The starting design is a nanobody (VHH) that has no reliable predicted position on its target, a DUF1934 domain-containing protein from Bacillota. All structures and outcomes here are computed rather than measured, with each verdict drawn from a modelled interface.

Target sequence: MTQFIVLKDKISDQKIYEGEGTISFEGKEKKKIAFHDKQASYIYKLYKDHCEIISESEMKVCLSLYPCQKGAGTIETPFGVIDVTTQTQKYEISEYLIELAYTLSLQGDEQLFHFGLELIEKE

Starting nanobody: ELQLVESGGGLVQAGGSLTVSCAASGRTISLFELGWSRQAPGKERELVAGITLSGSTKYADSVKGRFTISRDNAKNTLYLQMNSLKPEDTAMYYCAASRNIFGLSGTLSSYQYWGQGTQVTVSG

Backbone model:
């Protein structure tokens, strides 16, 4: 099914995506949200105790985020795969909002990311 | 907060070479995608070169084979080596950084941090 969604970078207050997204379920109790534009594709997979964020443009970034704990991820590049770690600071999942703040760490350097994905219901 | 300062611009004869540098401060550049843009008088700003955090590069067709972008994470510095310069390369050159880890999109809107620019003037 499709639903109107808004992805916002909460640090810069920049709207990354606004438009239709595909909502699906992979049997059990997990929810999948997929959307894309000309620059990138995005998939949020929501599990009972964690989520996975997959984004792909010229590089494919796969992150696993766990509430209040460390997770892992990869960045696939033309020259190889880079392993990263995550540390989640904010993990809020509802029917209308997926808000995630996490630190991504690579080789002793780190950067904070903070995204809000809004699911806009009609009716 | 990441701050970017360009240097190394100047006057150069056509056919000559010049290296411009971008010194970063406040944050390390290791988790940033980086790029160079330019704006000539009366023209729109254009992205001329980009480099991912893994070292992959892209170039505008107008500079391919003549310009080389590089990054030195240990020195927190971005470089643009410009060879075989033409009068058409005359512009203000800006370095830029993106927090987006998706790779190079080839658009200016993907960059959130910008320097003030350094002037490159190529005379015949």
């Amino acid at each position: 099914m499709t639903q109107f969604i808004v992805l916002k970078d909460k640090i810069s207050d920049q709207k990354i995506y606004e438009g239709e997204g595909t909502i699906s379920f992979e049997g059990k109790e997990k929810k999948k949200i997929a959307f894309h534009d000309k620059q990138a594709s995005y998939i949020y997979k929501l599990y009972k105790d964690h989520c996975e964020i997959i984004s792909e443009s010229e590089m494919k970034v796969c992150l696993s985020l766990y509430p209040c704990q460390k997770g892992a991820g990869t960045i696939e590049t033309p020259f190889g795969v880079i392993d990263v770690t995550t540390q989640t600071q904010k993990y809020e999942i509802s029917e209308y909002l997926i808000e995630l703040a996490y630190t991504l760490s690579l080789q002793g350097d780190e950067q904070l990311f903070h995204f809000g994905l809004e699911l806009i219901e009609k009716e | 907060e990441l701050q970017l300062v360009e240097s190394g611009g100047g006057l150069v004869q056509a056919g000559g070479s010049l290296t411009v540098s971008c010194a970063a401060s406040g944050r390390t550049i290791s988790l940033f995608e980086l790029g160079w843009s330019r704006q000539a008088p009366g023209k729109e700003r254009e992205l001329v070169a980009g480099i991912t955090l893994s070292g992959s590069t892209k170039y505008a067709d107008s500079v391919k084979g003549r310009f080389t972008i590089s990054r030195d994470n240990a020195k927190n510095t971005l470089y643009l080596q410009m060879n075989s310069l033409k009068p058409e390369d005359t512009a203000m050159y800006y370095c830029a950084a993106s927090r987006n880890i998706f790779g190079l999109s080839g658009t200016l809107s993907s960059y959130q941090y910008w320097g003030q620019g350094t002037q490159v003037t190529v005379s015949g």

Residues are numbered sequentially along each chain, not by an antibody scheme. Each mutant is made from the best design so far and compared with it, and its edit is carried forward only if it ranks better.

## Position 112 in CDR3

What does Q112S do, at a glutamine whose contacts are unknown in the unsettled starting model?

The ranking stays about the same. The mutant also lacks a dependable placement, so there are no contacts to interpret.

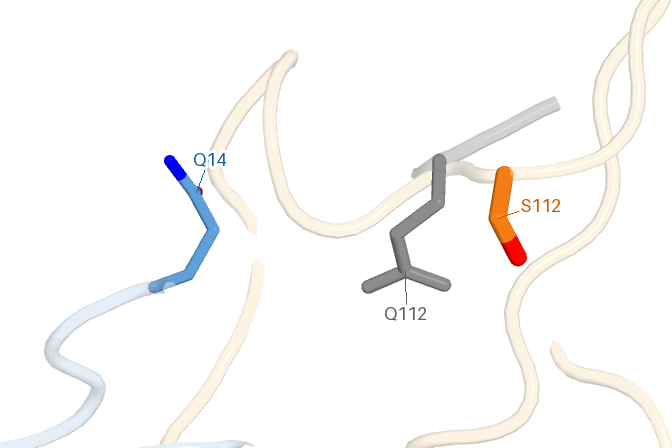
Q112S is shown with target Q14, with the old side chain in gray, the new one in orange and the target in blue. In every panel, a dashed line is a polar contact in that particular model; only those that persist from model to model count as bonds in the text.

## Position 54 in CDR2

What happens when S54G removes the side chain of a serine that likewise has no assignable contacts?

Predicted affinity increases, and the edit is kept. The nanobody now docks in a defined way, with G54 just grazing target M59, T77 and F79. Glycine may give the loop the room or flexibility to settle against this largely nonpolar patch.

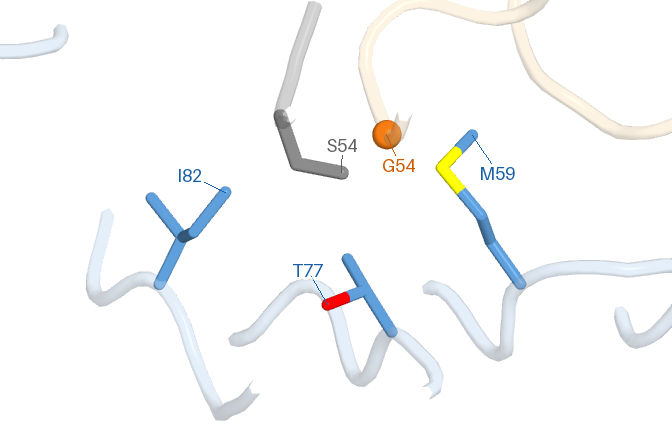
S54G is shown with target M59, T77 and I82.

## Position 101 in CDR3

Binder I101 rests against target F113. How does I101L fare?

It ranks worse, and the docking becomes uncertain. Both residues are hydrophobic and equal in size, so the fit probably depends on where the side chain branches.

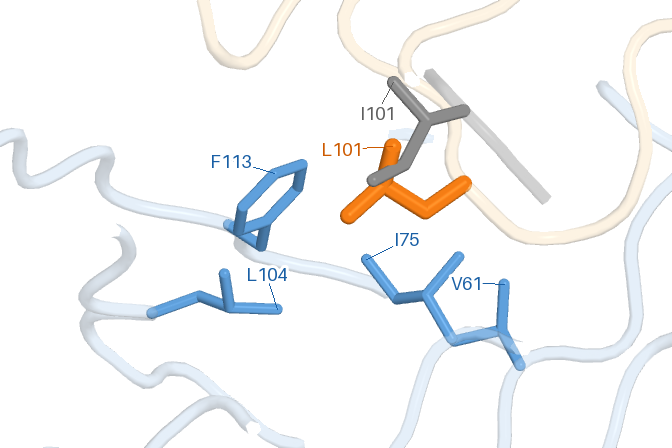
I101L appears with target V61, I75, L104 and F113.

## Isoleucine at position 31

In CDR1, L31 nestles among target L104, L106, D109, E110 and Q111, with a backbone hydrogen bond to Q111. What follows from L31I?

Predicted affinity decreases sharply, and no trustworthy arrangement remains. Isoleucine branches closer to the backbone, which may spoil both the packing and the neighboring hydrogen bond.

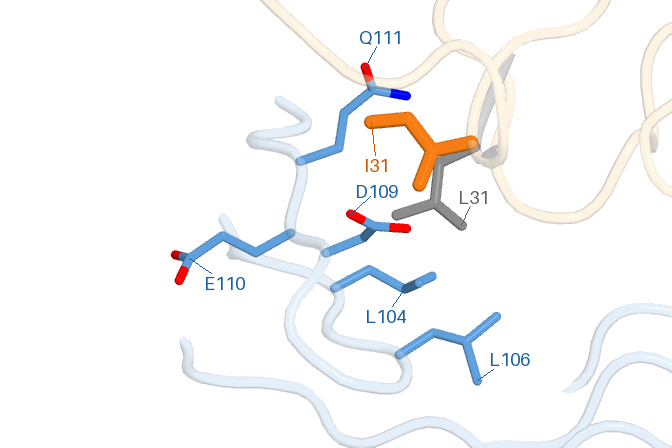
L31I is laid onto the earlier design's pose, with target L104, L106, D109, E110 and Q111.

## Position 27 in CDR1

What is the effect of R27W, given that the arginine hydrogen-bonds to the backbone of target E110?

The edit is expected to reduce affinity, and it leaves the nanobody's placement in doubt. A rigid tryptophan ring probably cannot deliver a hydrogen-bond donor to the spot that flexible arginine reaches.

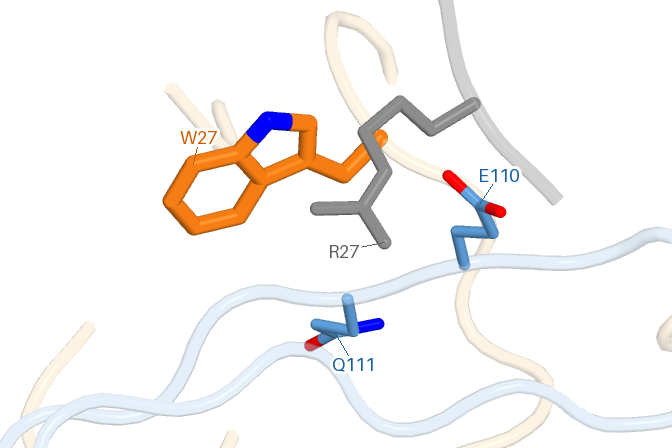
R27W is shown with target E110 and Q111.

## Position 100 in CDR3

Binder N100 only brushes target I16 and F115. How does N100V compare?

It is predicted to be severely damaging, with no well-defined complex. Such light contacts do not explain the loss. Asparagine may support a loop shape that valine disfavors.

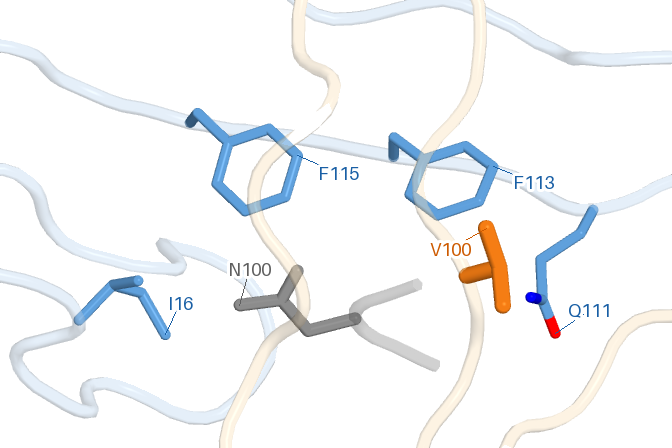
N100V is overlaid on the earlier design's pose, with target I16, Q111, F113 and F115.

## Position 32 in CDR1

The ring of binder F32 lies against target Q111. What comes of F32T?

The mutant underperforms badly in silico and cannot be placed with confidence. Small, polar threonine likely fails to replace the broad ring, which may also brace the binder's own loops.

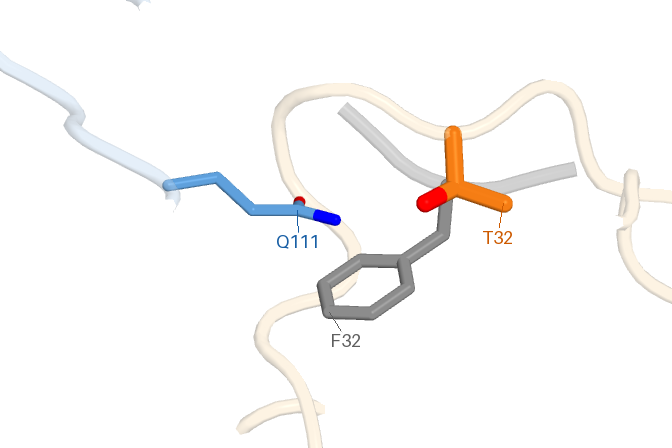
F32T appears with target Q111.

## Position 102 in CDR3

Binder F102 presses on target V61, L63, F113 and F115 and has a backbone hydrogen bond to S55. What does adding a hydroxyl through F102Y do?

It is predicted to be tolerated, with no clear gain, so phenylalanine stays. The tyrosine contacts target S55, V61 and F115, makes a backbone hydrogen bond to S57, and hydrogen-bonds to the target's own Y102. The added polar bond may offset the lost packing with target L63 and F113.

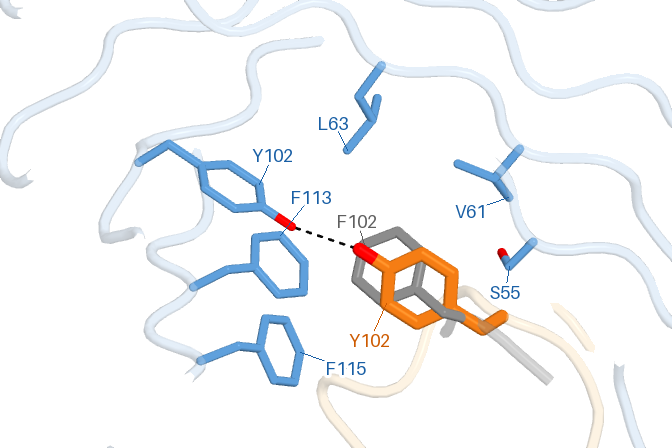
Binder F102Y is shown with target S55, V61, L63, Y102, F113 and F115.

## Position 53 in CDR2

How does L53F perform, replacing a leucine that leans on target M59 and I75?

It ranks about level and is not kept. Phenylalanine retains both partners and reaches target L106. Elsewhere, binder F102 gains a backbone hydrogen bond to target S57, and binder L104 meets target E58. The site seems to accept either hydrophobic residue, and the extra contacts bring no evident benefit.

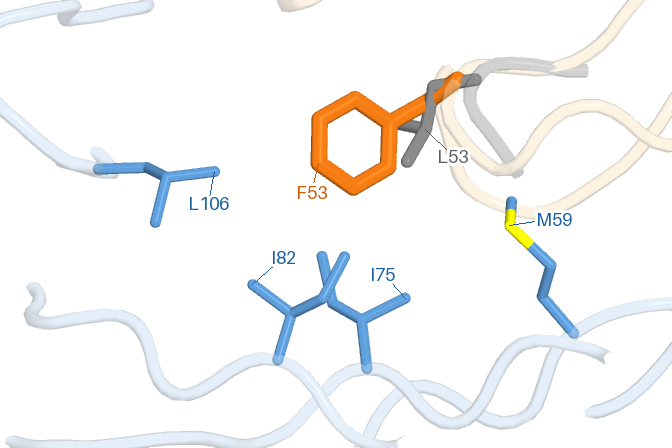
L53F appears with target M59, I75, I82 and L106.

## Glutamine at position 31

Binder L31 sits against target L104, L106 and D109 through Q111, with its backbone hydrogen bond to Q111. Where does L31Q rank?

It ranks worse, and the model no longer settles on a docking. Polar glutamine is probably a poor partner for the target's leucines. Together with L31I, this suggests that both shape and hydrophobicity matter here.

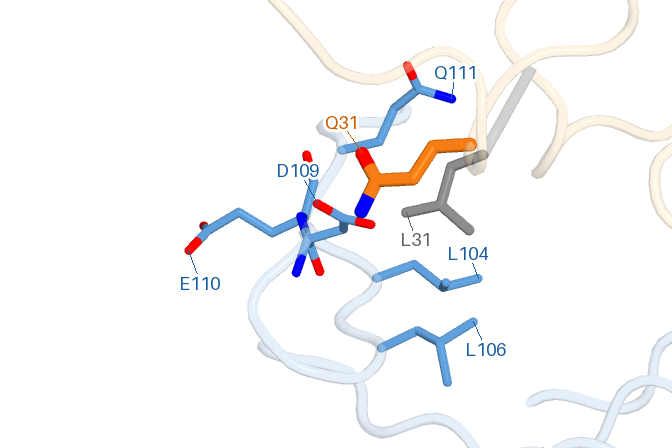
L31Q is laid onto the earlier design's pose, with target L104, L106, D109, E110 and Q111.

## Glycine at position 105

In CDR3, S105 makes only glancing contact with target Q39. What does S105G change?

Predicted affinity is essentially unchanged. Glycine skims the same target residue, which suggests that the serine hydroxyl contributes little.

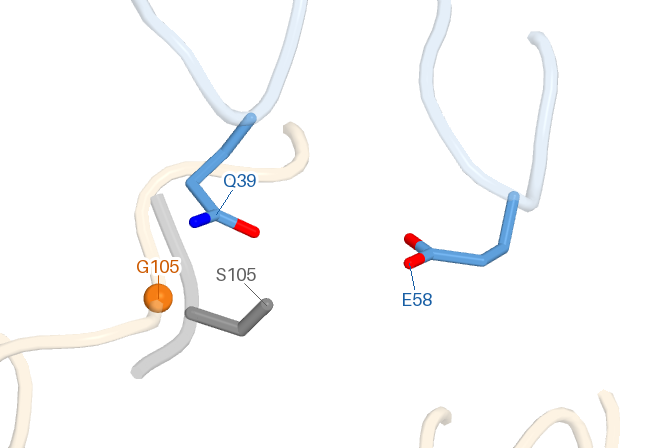
S105G is shown with target Q39 and E58.

## Position 30 in CDR1

Binder S30 hydrogen-bonds to target D109. What is the result of S30R?

The edit is predicted to be advantageous and joins S54G in the best design so far. Arginine forms a salt bridge with target D109 and lies against L106. Binder F102 and L104 also gain backbone hydrogen bonds to target S57 and E58, respectively. A long, positive side chain likely suits this spot because an acidic group sits beside nonpolar surface.

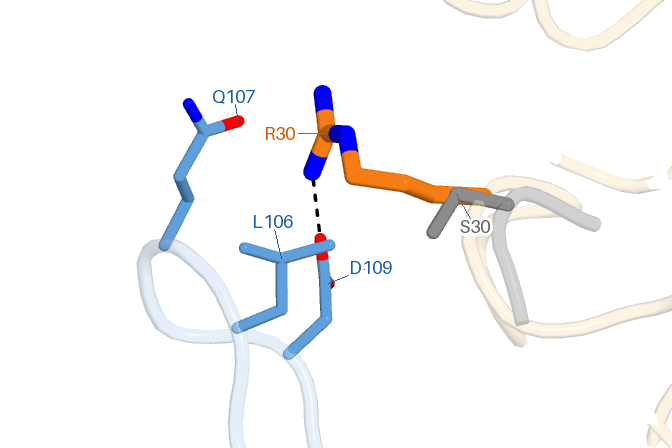
S30R appears with target L106, Q107 and D109.

## Isoleucine at position 99

In CDR3, R99 lies along target I11 and Q111. How does the design respond to R99I?

It ranks far worse, and its position on the target becomes unclear. Isoleucine is hydrophobic like target I11, but it may lack the reach and polar tip that this site calls for.

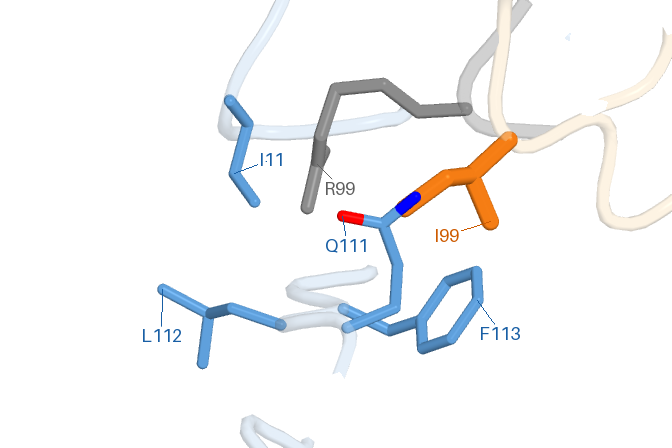
R99I is overlaid on the earlier design's pose, with target I11, Q111, L112 and F113.

## Threonine at position 105

What about S105T, at the serine that lightly touches target Q39?

The edit is neutral in silico and is left behind. Threonine makes a backbone hydrogen bond to target Q39, yet serine, glycine and threonine all rank alike, so the choice among these small residues seems unimportant.

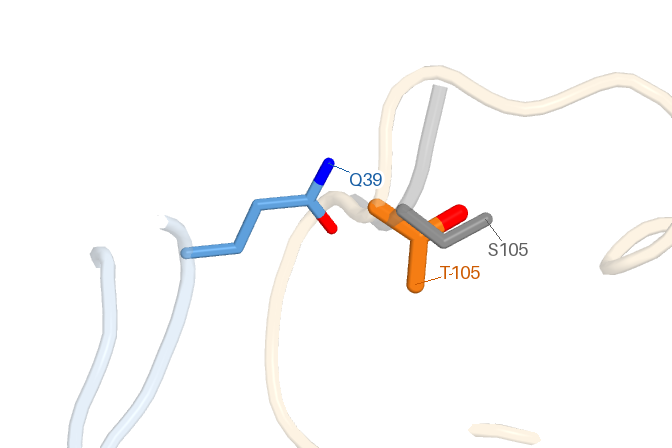
S105T is shown with target Q39.

## Position 56 in CDR2

Binder S56 rests on target E58. What does S56V bring?

It is expected to enhance affinity greatly and is carried forward. Valine keeps the contact with target E58 and adds P78, while binder R30 now also packs against target Q107. Its methyl groups probably match the nonpolar proline ring better than a hydroxyl does.

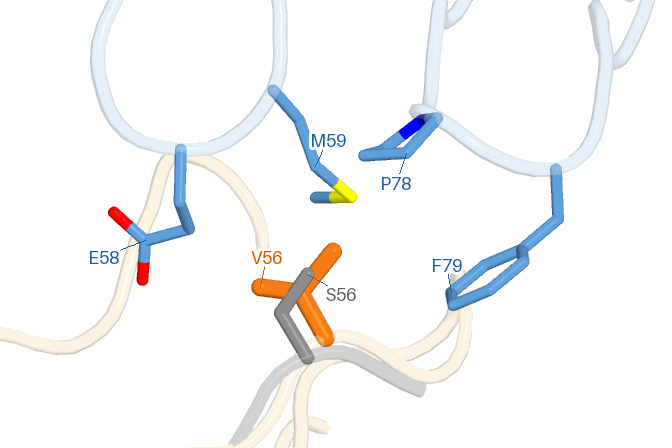
S56V appears with target E58, M59, P78 and F79.

## Leucine at position 99

Binder R99 now touches target I11 and hydrogen-bonds to the backbone of target L112. How does R99L turn out?

Predicted affinity decreases steeply, and the complex is no longer reliably modelled. Leucine's side chain cannot make that hydrogen bond. As with isoleucine, hydrophobic bulk appears to be no substitute for arginine's length and charged end.

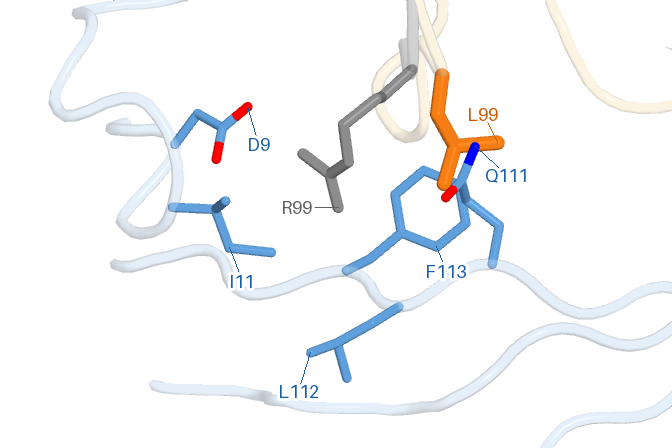
R99L is laid onto the earlier design's pose, with target D9, I11, Q111, L112 and F113.

## The best design overall

Which design ranks highest? It is the one carrying S30R, S54G and S56V, which far outperforms the start in silico and has a confidently predicted interface.

Final nanobody: ELQLVESGGGLVQAGGSLTVSCAASGRTIRLFELGWSRQAPGKERELVAGITLGGVTKYADSVKGRFTISRDNAKNTLYLQMNSLKPEDTAMYYCAASRNIFGLSGTLSSYQYWGQGTQVTVSG

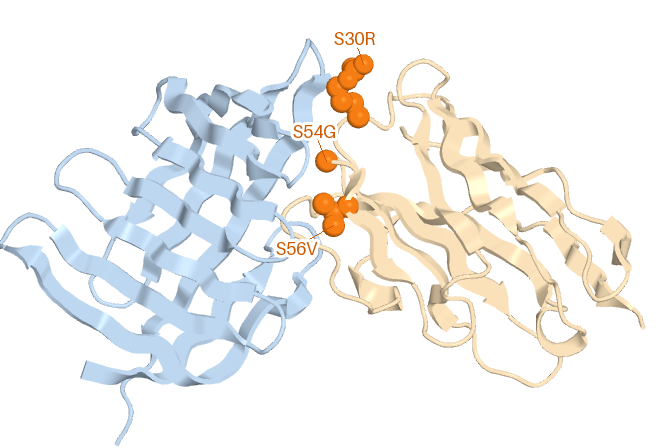
The whole final complex shows the target in pale blue and the binder in pale orange, with side chains that differ from the start as orange spheres.

## What does this target want from a binder?

In CDR1, the predictions favor a leucine at 31 against target L104 and L106, with polar contacts around it. Binder R30 pairs with target D109 and hydrogen-bonds to Q107, binder T28 bonds to D109, and binder R27 bonds to the E110 backbone and Q111. At 32, phenylalanine is preferred to threonine.

In CDR2, they favor glycine at 54, valine at 56 against target P78, and leucine or phenylalanine at 53 against target I75. Binder T52 covers target M59, and binder K58 forms a salt bridge with target E58.

In CDR3, they favor arginine at 99 reaching the target's L112 backbone, asparagine at 100, isoleucine at 101 on target F113, and an aromatic ring at 102 against target V61 and F115. Backbone hydrogen bonds to target Q14, Q39, S57 and E58 complete the interface, and binder position 105 accepts any of the small residues tried.

The predictions argue against trading R27 or R99 for the hydrophobic residues tried, putting glutamine at 31, or putting valine at 100. They also disfavor swapping leucine and isoleucine at 31 or 101, where shape appears to matter as well as chemistry.